# A helical minibinder on the surface of a DUF1667 protein

The surface covered by this binder belongs to a DUF1667 domain-containing protein from Lentisphaerota. It takes in short strands, their neighbouring loops and a helical patch, with nonpolar side chains flanked by charged ones. The 76-residue binder met it with two helices and their connecting loop. All structures and binding effects here were computed, and none was measured in an experiment.

Target sequence: MKKALVCISCPMGCCLEAEISEQGEFLGLSGNHCARGAAYARQECLSPTRMVTALLPVPGIVTPLSVRTDKPLPKAQIFPCLEYLKTVKPSLPVRIGDIIVPDILNSGVNIIATRNLPSD

Starting binder: NEIEEMLEELQEMYANHAELMEDEDFEMYKPFIEDQIEIILQQLEVLLRRAKDPKTRRRLRKLRKKFREMREKIRQ

A model of the two together, with the target as the first chain:
């Protein structure tokens, strides 16, 4: 199958087209102007992403805070994200959509609240 | 209502955690999933003490069973 990408590895912003086998193998690439574009396309095509959800204990209350990533997180960052979340202690009040952890681990992904938790 | 909203959130979390268990890197995620399951099961017990509607209570018990099964799979 074919996948269209825009290279972000350099200021040229090349429009790339990658070909991937049914088994998920990277078969080829067109449109790149340099090796960095080819490496970028390969990583993007073969690096799955996943949403992450979790319950975070909130000190002093019984109800935990539910959170999620605001967009899929690259697979390589999932484990570090999970480890980081163990250390997060949210402050009340919290509203749906509040950013609990901005730009977690420099991923460009935020951890947001999916429920309201009032302070009182 | 609030209990049903929490039930739906926990069902989504079940699906998300089940996906991580199928991942080739599951061993790396295992401690997180174990901790999450314990928090979720505690929350399910709180919800079961509060829920009055028989249909909601059945859904909560079914989800509790699914998380208990997930916990047992991880402990193996």
């Amino acid at each position: 199958m074919k996948k269209a990408l825009v290279c972000i590895s350099c200021p040229m912003g090349c429009c790339l087209e990658a070909e991937i086998s049914e088994q998920g193998e990277f078969l080829g690439l067109s449109g790149n102007h340099c090796a960095r574009g080819a490496a970028y396309a390969r990583q993007e095509c073969l690096s799955p992403t996943r949403m992450v959800t979790a319950l975070l204990p909130v000190p002093g209350i019984v109800t935990p805070l539910s959170v999620r990533t605001d967009k899929p997180l690259p697979k390589a960052q999932i484990f570090p994200c999970l480890e980081y979340l163990k250390t997060v202690k949210p402050s009340l009040p919290v509203r749906i959509g509040d950013i609990i952890v901005p730009d977690i681990l420099n991923s460009g992904v935020n951890i947001i609240a999916t429920r309201n938790l009032p302070s009182d | 209502n609030e209990i049903e909203e929490m039930l739906e959130e926990l069902q989504e979390m079940y699906a998300n955690h089940a996906e991580l268990m199928e991942d080739e890197d599951f061993e790396m995620y295992k401690p997180f999933i174990e901790d999450q399951i314990e928090i979720i099961l505690q929350q399910l017990e709180v919800l079961l003490r509060r829920a009055k509607d028989p249909k909601t209570r059945r859904r909560l018990r079914k989800l509790r069973k699914k998380f208990r099964e997930m916990r047992e799979k991880i402990r193996q």

Each round made one edit to the binder and compared it with the current lead, the best design up to that point.

## The two helices and the target's strands

Round 1 changed glutamate 5 to proline, and predicted affinity rose. Glu5 had only grazed the target's Arg115, and proline made no lasting contact, but the binder's Gln43 gained a hydrogen bond to that arginine. The benefit may have been indirect. This became the current lead.

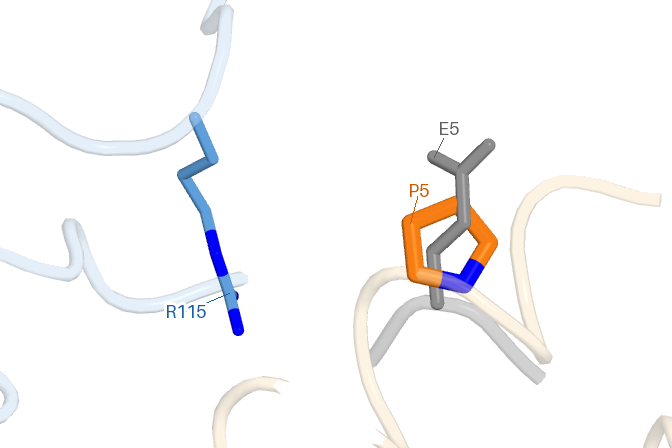
Glutamate 5 to proline near the target's Arg115, with the old side chain in gray, the new one in orange and target residues in blue. Here and below, any dashes link polar atoms that lie close in one sampled model; the discussion ignores those that don't recur across predictions.

Round 2 took glutamine 36 to arginine and produced a far poorer predicted binder. Gln36, in the second helix, had rested on the target's Ala54 and hydrogen-bonded to the backbone of Leu55. With arginine, the binder could not be placed reliably.

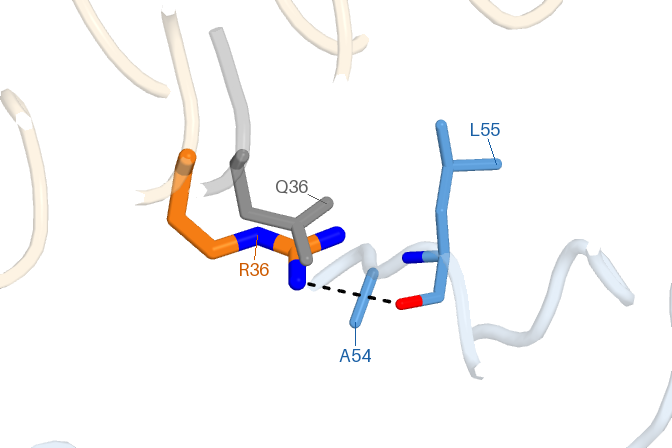
Glutamine 36 to arginine, with the target's Ala54 and Leu55.

In round 3, glutamate 9 to tyrosine left predicted binding essentially unchanged. Glu9 had a hydrogen bond to the target's Ser66 and a salt bridge to Arg115. Tyrosine instead lay against Thr53, Leu55, Ser66, Val67 and Thr114, bonding to the backbone of Ala54 and Val67. The binder's Asn16 lost its backbone bonds, so gains and losses may have cancelled.

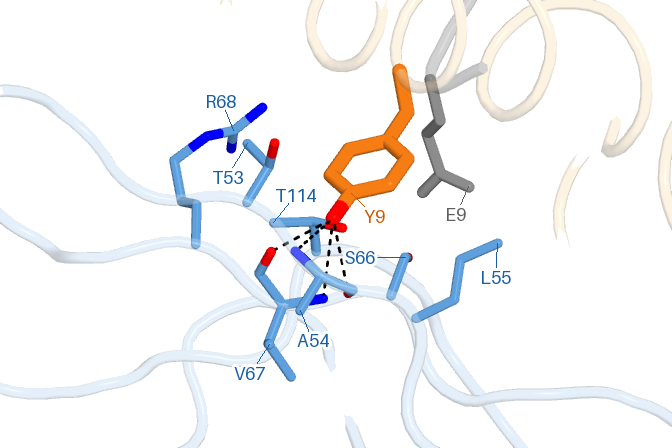
Glutamate 9 to tyrosine among target residues including Thr53, Leu55, Ser66 and Val67.

Predicted affinity fell with round 4's edit, methionine 6 to histidine. Both side chains leaned on the target's Arg115, although the binder's Gln43 lost its bond to that residue. The rigid ring may have fitted less well than a flexible chain.

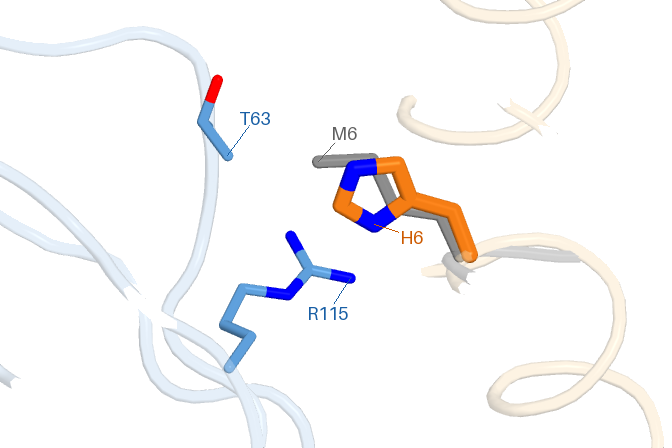
Methionine 6 to histidine, beside the target's Thr63 and Arg115.

Leucine 10 to tyrosine, in round 5, made no real difference to predicted binding. Leucine had just reached the target's Leu55, whereas tyrosine sat against it and hydrogen-bonded to Arg115. Meanwhile, the binder's Gln43 traded Arg115 for the backbone of Val62, suggesting an even exchange.

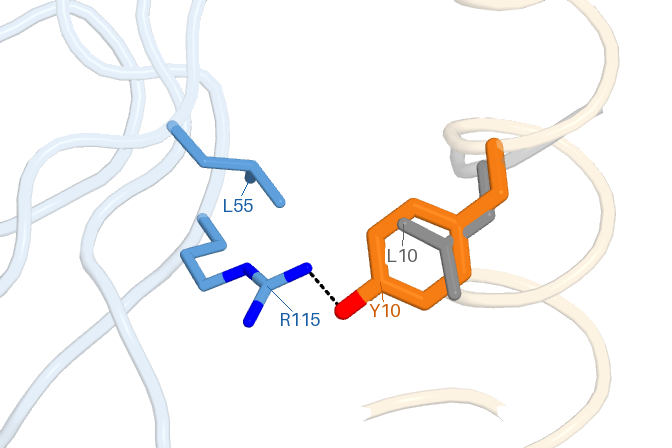
Leucine 10 to tyrosine, with the target's Leu55 and Arg115.

Round 6 tried aspartate 35 to threonine, and predicted affinity held steady. Asp35 had only brushed the target's Lys86 and threonine had no regular partner, so there was apparently little to lose.

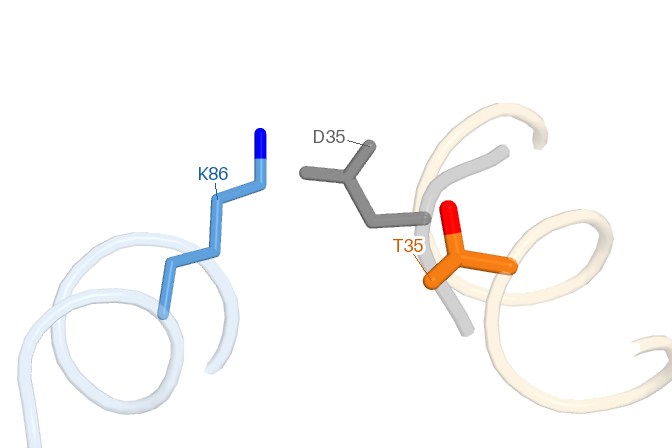
Aspartate 35 to threonine, near the target's Lys86.

With glutamine 36 to phenylalanine in round 7, predicted binding was greatly reduced. As with arginine, no trustworthy pose emerged. Both replacements are bulkier than glutamine, and probably neither could reproduce its fit against the target's Ala54 and the Leu55 backbone.

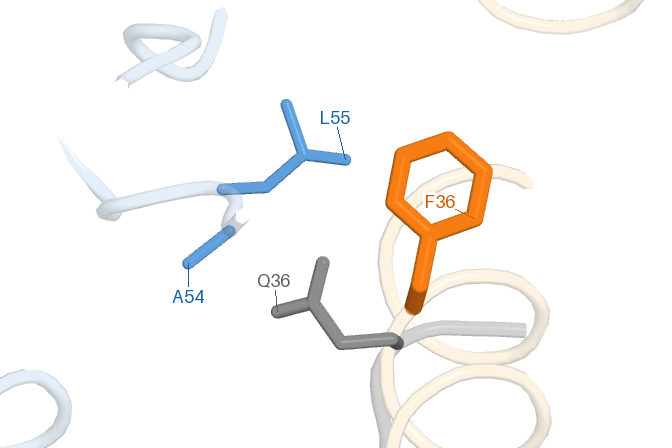
Glutamine 36 to phenylalanine, with the target's Ala54 and Leu55.

## The connecting loop

Round 8 changed aspartate 23 to arginine, and predicted affinity fell sharply. Asp23 had formed salt bridges with the target's Arg50 and Lys75. Arginine barely reached Lys75 and the target's Gln43, and the binder's Glu24 also lost its bridge to Lys75. A positive charge presumably clashed with this basic patch.

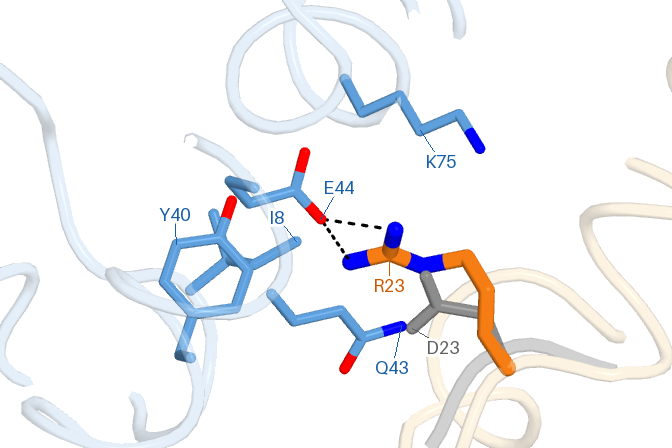
Aspartate 23 to arginine, with the old binder overlaid on the new pose and target residues including Tyr40, Gln43, Glu44 and Lys75.

Aspartate 25 to proline made a poorer predicted binder in round 9. Asp25's salt bridge to the target's Lys75 dwindled to a faint touch, and the binder's Glu24 lost its bridge too. Proline removes the charge and constrains the backbone, and either could have mattered.

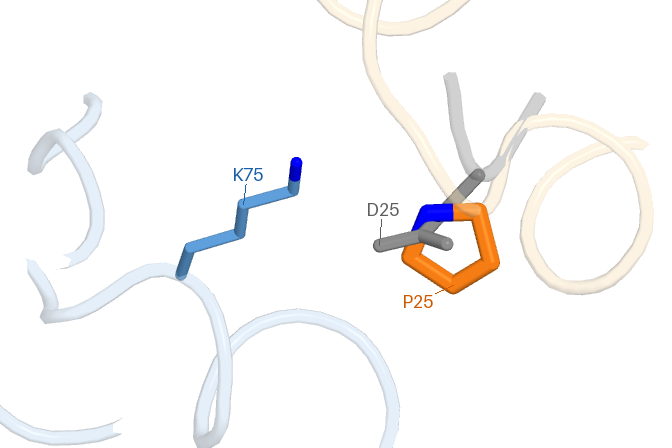
Aspartate 25 to proline, beside the target's Lys75.

Round 10, aspartate 23 to lysine, also brought a steep fall in predicted affinity. Both of Asp23's salt bridges vanished, and lysine sat near the like-charged Arg50 of the target. The binder's Asn16 lost its backbone bonds as well. Charge reversal again looked the likely cause.

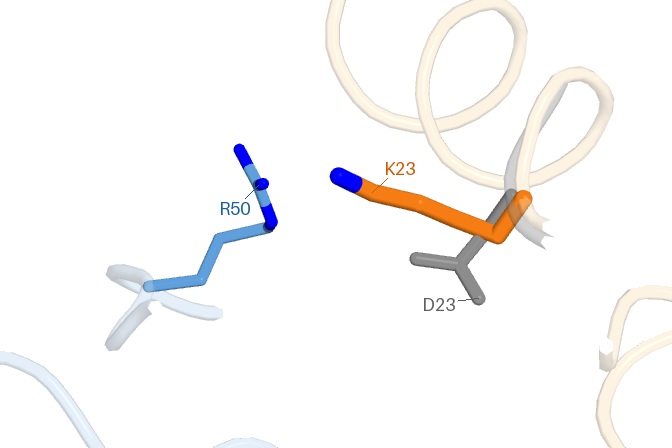
Aspartate 23 to lysine near the target's Arg50, with the old binder overlaid on the new pose.

## The target's helical patch and the adjoining strand

In round 11, phenylalanine 32 to arginine improved predicted binding. Phe32 had contacted the target's Ala54 and Leu82. Arginine lay along Phe79, Leu82 and Glu83 and formed a salt bridge with Glu83, despite the positive Lys86 nearby. Its long stem seemed to preserve packing while its tip added a charge pair. The binder's His17 also gained a bond to the target's Thr53 backbone. This design, with Pro5 and Arg32, became the current lead.

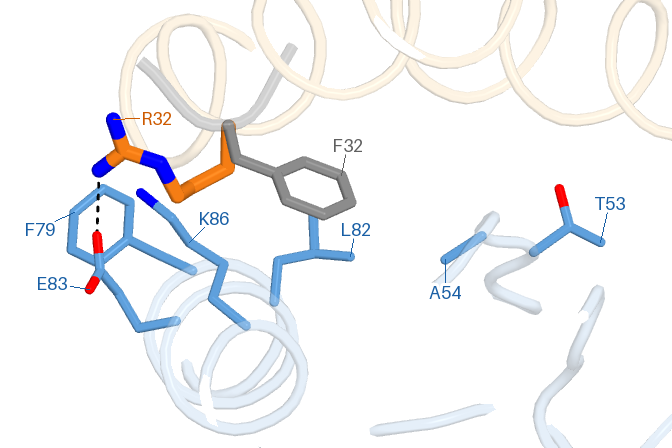
Phenylalanine 32 to arginine, with target residues including Phe79, Leu82, Glu83 and Lys86.

Round 12's edit, methionine 6 to glutamine, gave a comparable predicted binder. Methionine had by then been touching the target's Thr63 and Arg115, and glutamine kept only the latter. The binder's Gln43 again lost its bond to Arg115, so that loss alone was unlikely to explain histidine's earlier result.

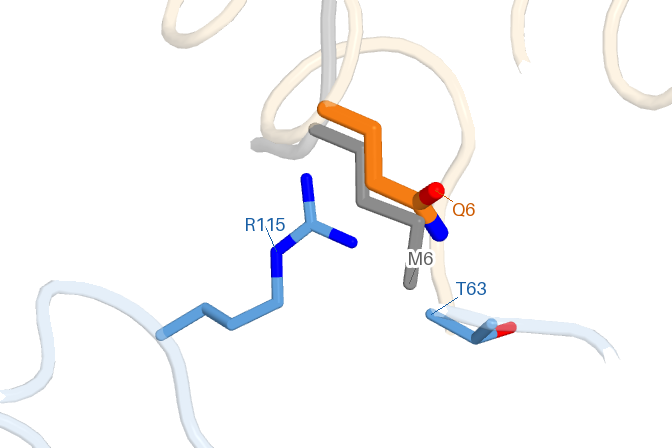
Methionine 6 to glutamine, with the target's Thr63 and Arg115.

Predicted binding was reduced in round 13 by aspartate 35 to tryptophan. In the current lead, Asp35 had a salt bridge to the target's Lys86, which tryptophan replaced with simple packing. Since threonine had been tolerated in an earlier lead, bulk may have mattered along with the lost charge.

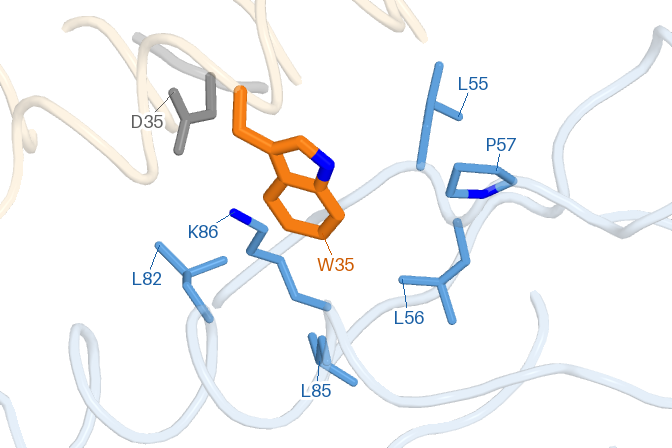
Aspartate 35 to tryptophan, with target residues including Leu55, Pro57, Leu82 and Lys86.

Round 14 changed methionine 13 to alanine, and predicted affinity dropped a long way. From the first helix, Met13 had covered the target's Thr53, Ala54 and Leu55, while alanine scarcely reached Thr53. The binder's His17 and Gln43 lost hydrogen bonds too. The short side chain probably left a central gap.

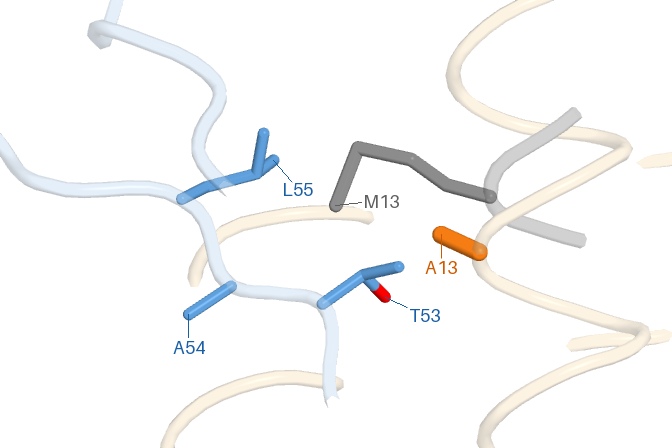
Methionine 13 to alanine, over the target's Thr53, Ala54 and Leu55.

## Around the target's Arg50, and the binder's N-terminus

Aspartate 23 to proline, in round 15, lowered predicted affinity. The salt bridges to the target's Arg50 and Lys75 disappeared, and proline found no stable contact. The fall was smaller than with arginine or lysine in the earlier lead, consistent with removing the charge costing less than reversing it.

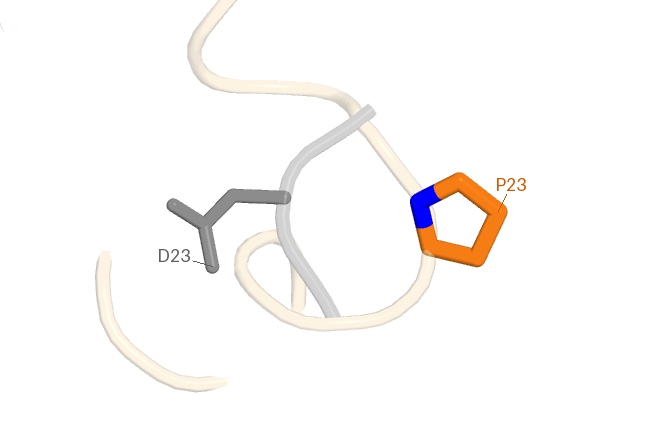
Aspartate 23 to proline, with the old binder overlaid on the new pose and no target residue close enough to draw.

Round 16 took asparagine 16 to leucine, giving a much poorer predicted binder. Asn16 had hydrogen-bonded to the backbone of the target's Met51 and Thr53, and to the Thr53 side chain. Leucine kept only the packing against Val52. Though similar in size, it lacks an amide, and likely left those polar groups unsatisfied.

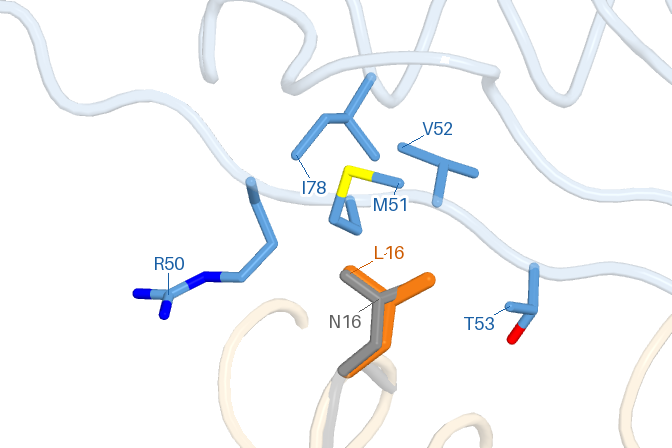
Asparagine 16 to leucine near the target's Met51, Val52 and Thr53, with the old binder overlaid on the new pose.

In round 17, asparagine 1 to serine raised predicted affinity. Neither residue touched the target consistently, so the contacts offered no explanation. Ser1 joined the current lead.

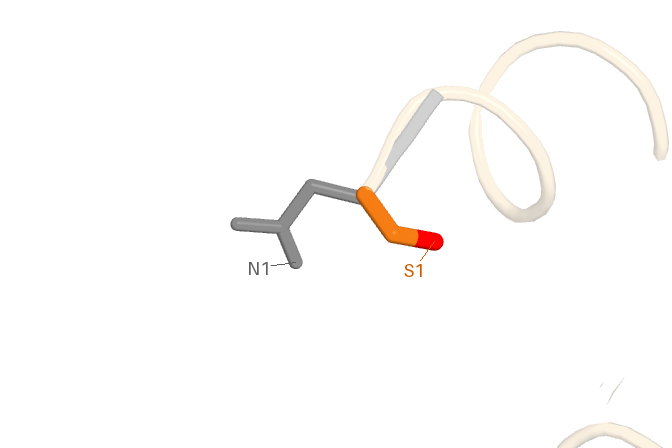
Asparagine 1 to serine, with no target residue close enough to draw.

Round 18 changed glutamate 19 to aspartate, and predicted binding was reduced. Glu19 had been only marginally in touch with the target's Arg50, whereas aspartate formed a salt bridge with it. That contact did not account for the result, though aspartate's weaker preference for helices might have contributed.

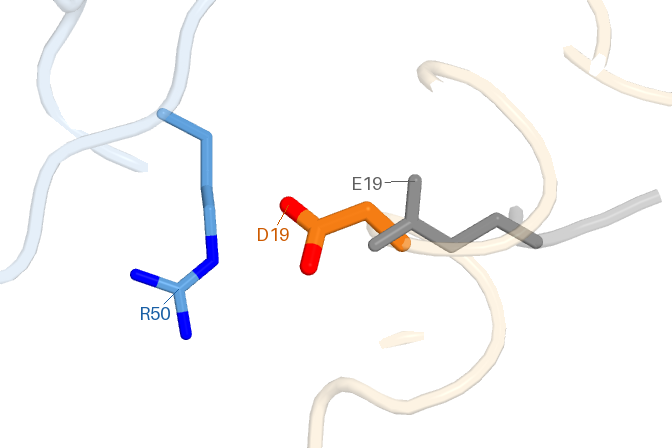
Glutamate 19 to aspartate, beside the target's Arg50.

## The interface as a whole

The best design came from round 17 and carried three edits: glutamate 5 to proline, phenylalanine 32 to arginine and asparagine 1 to serine. It was a far better predicted binder than the starting design, with a confidently modelled interface.

Final binder: SEIEPMLEELQEMYANHAELMEDEDFEMYKPRIEDQIEIILQQLEVLLRRAKDPKTRRRLRKLRKKFREMREKIRQ

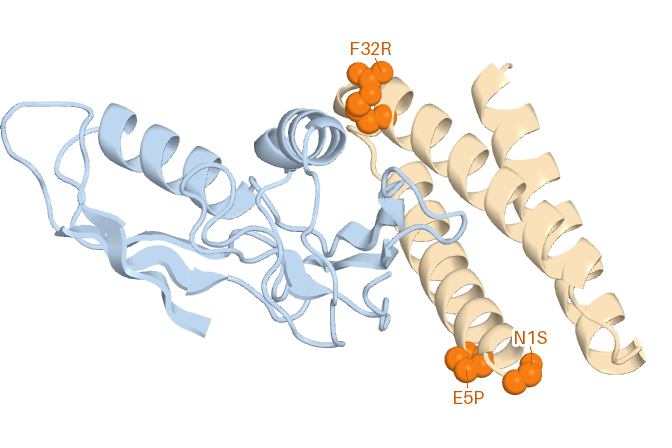
The final complex, with the target in pale blue, the binder in pale orange and side chains that differ from the start as orange spheres.

Along the target's Met51 to Leu55 stretch, the predictions favored a long nonpolar side chain at binder position 13, flanked by amides, Asn16 and Gln36, that bond to the target's backbone. They favored acidic residues at binder positions 23 and 25, facing the target's basic patch of Arg50 and Lys75, and arginine at position 32, lying across Leu82 and pairing with Glu83.

The same predictions argued against shrinking the binder's Met13, making position 16 nonpolar, adding bulk at 35 or 36, and placing proline at 23 or 25 or, especially, a positive charge at 23. Histidine at 6 and aspartate at 19 were also disfavored. Binder positions 9 and 10 tolerated tyrosine, but its extra contacts brought no predicted gain.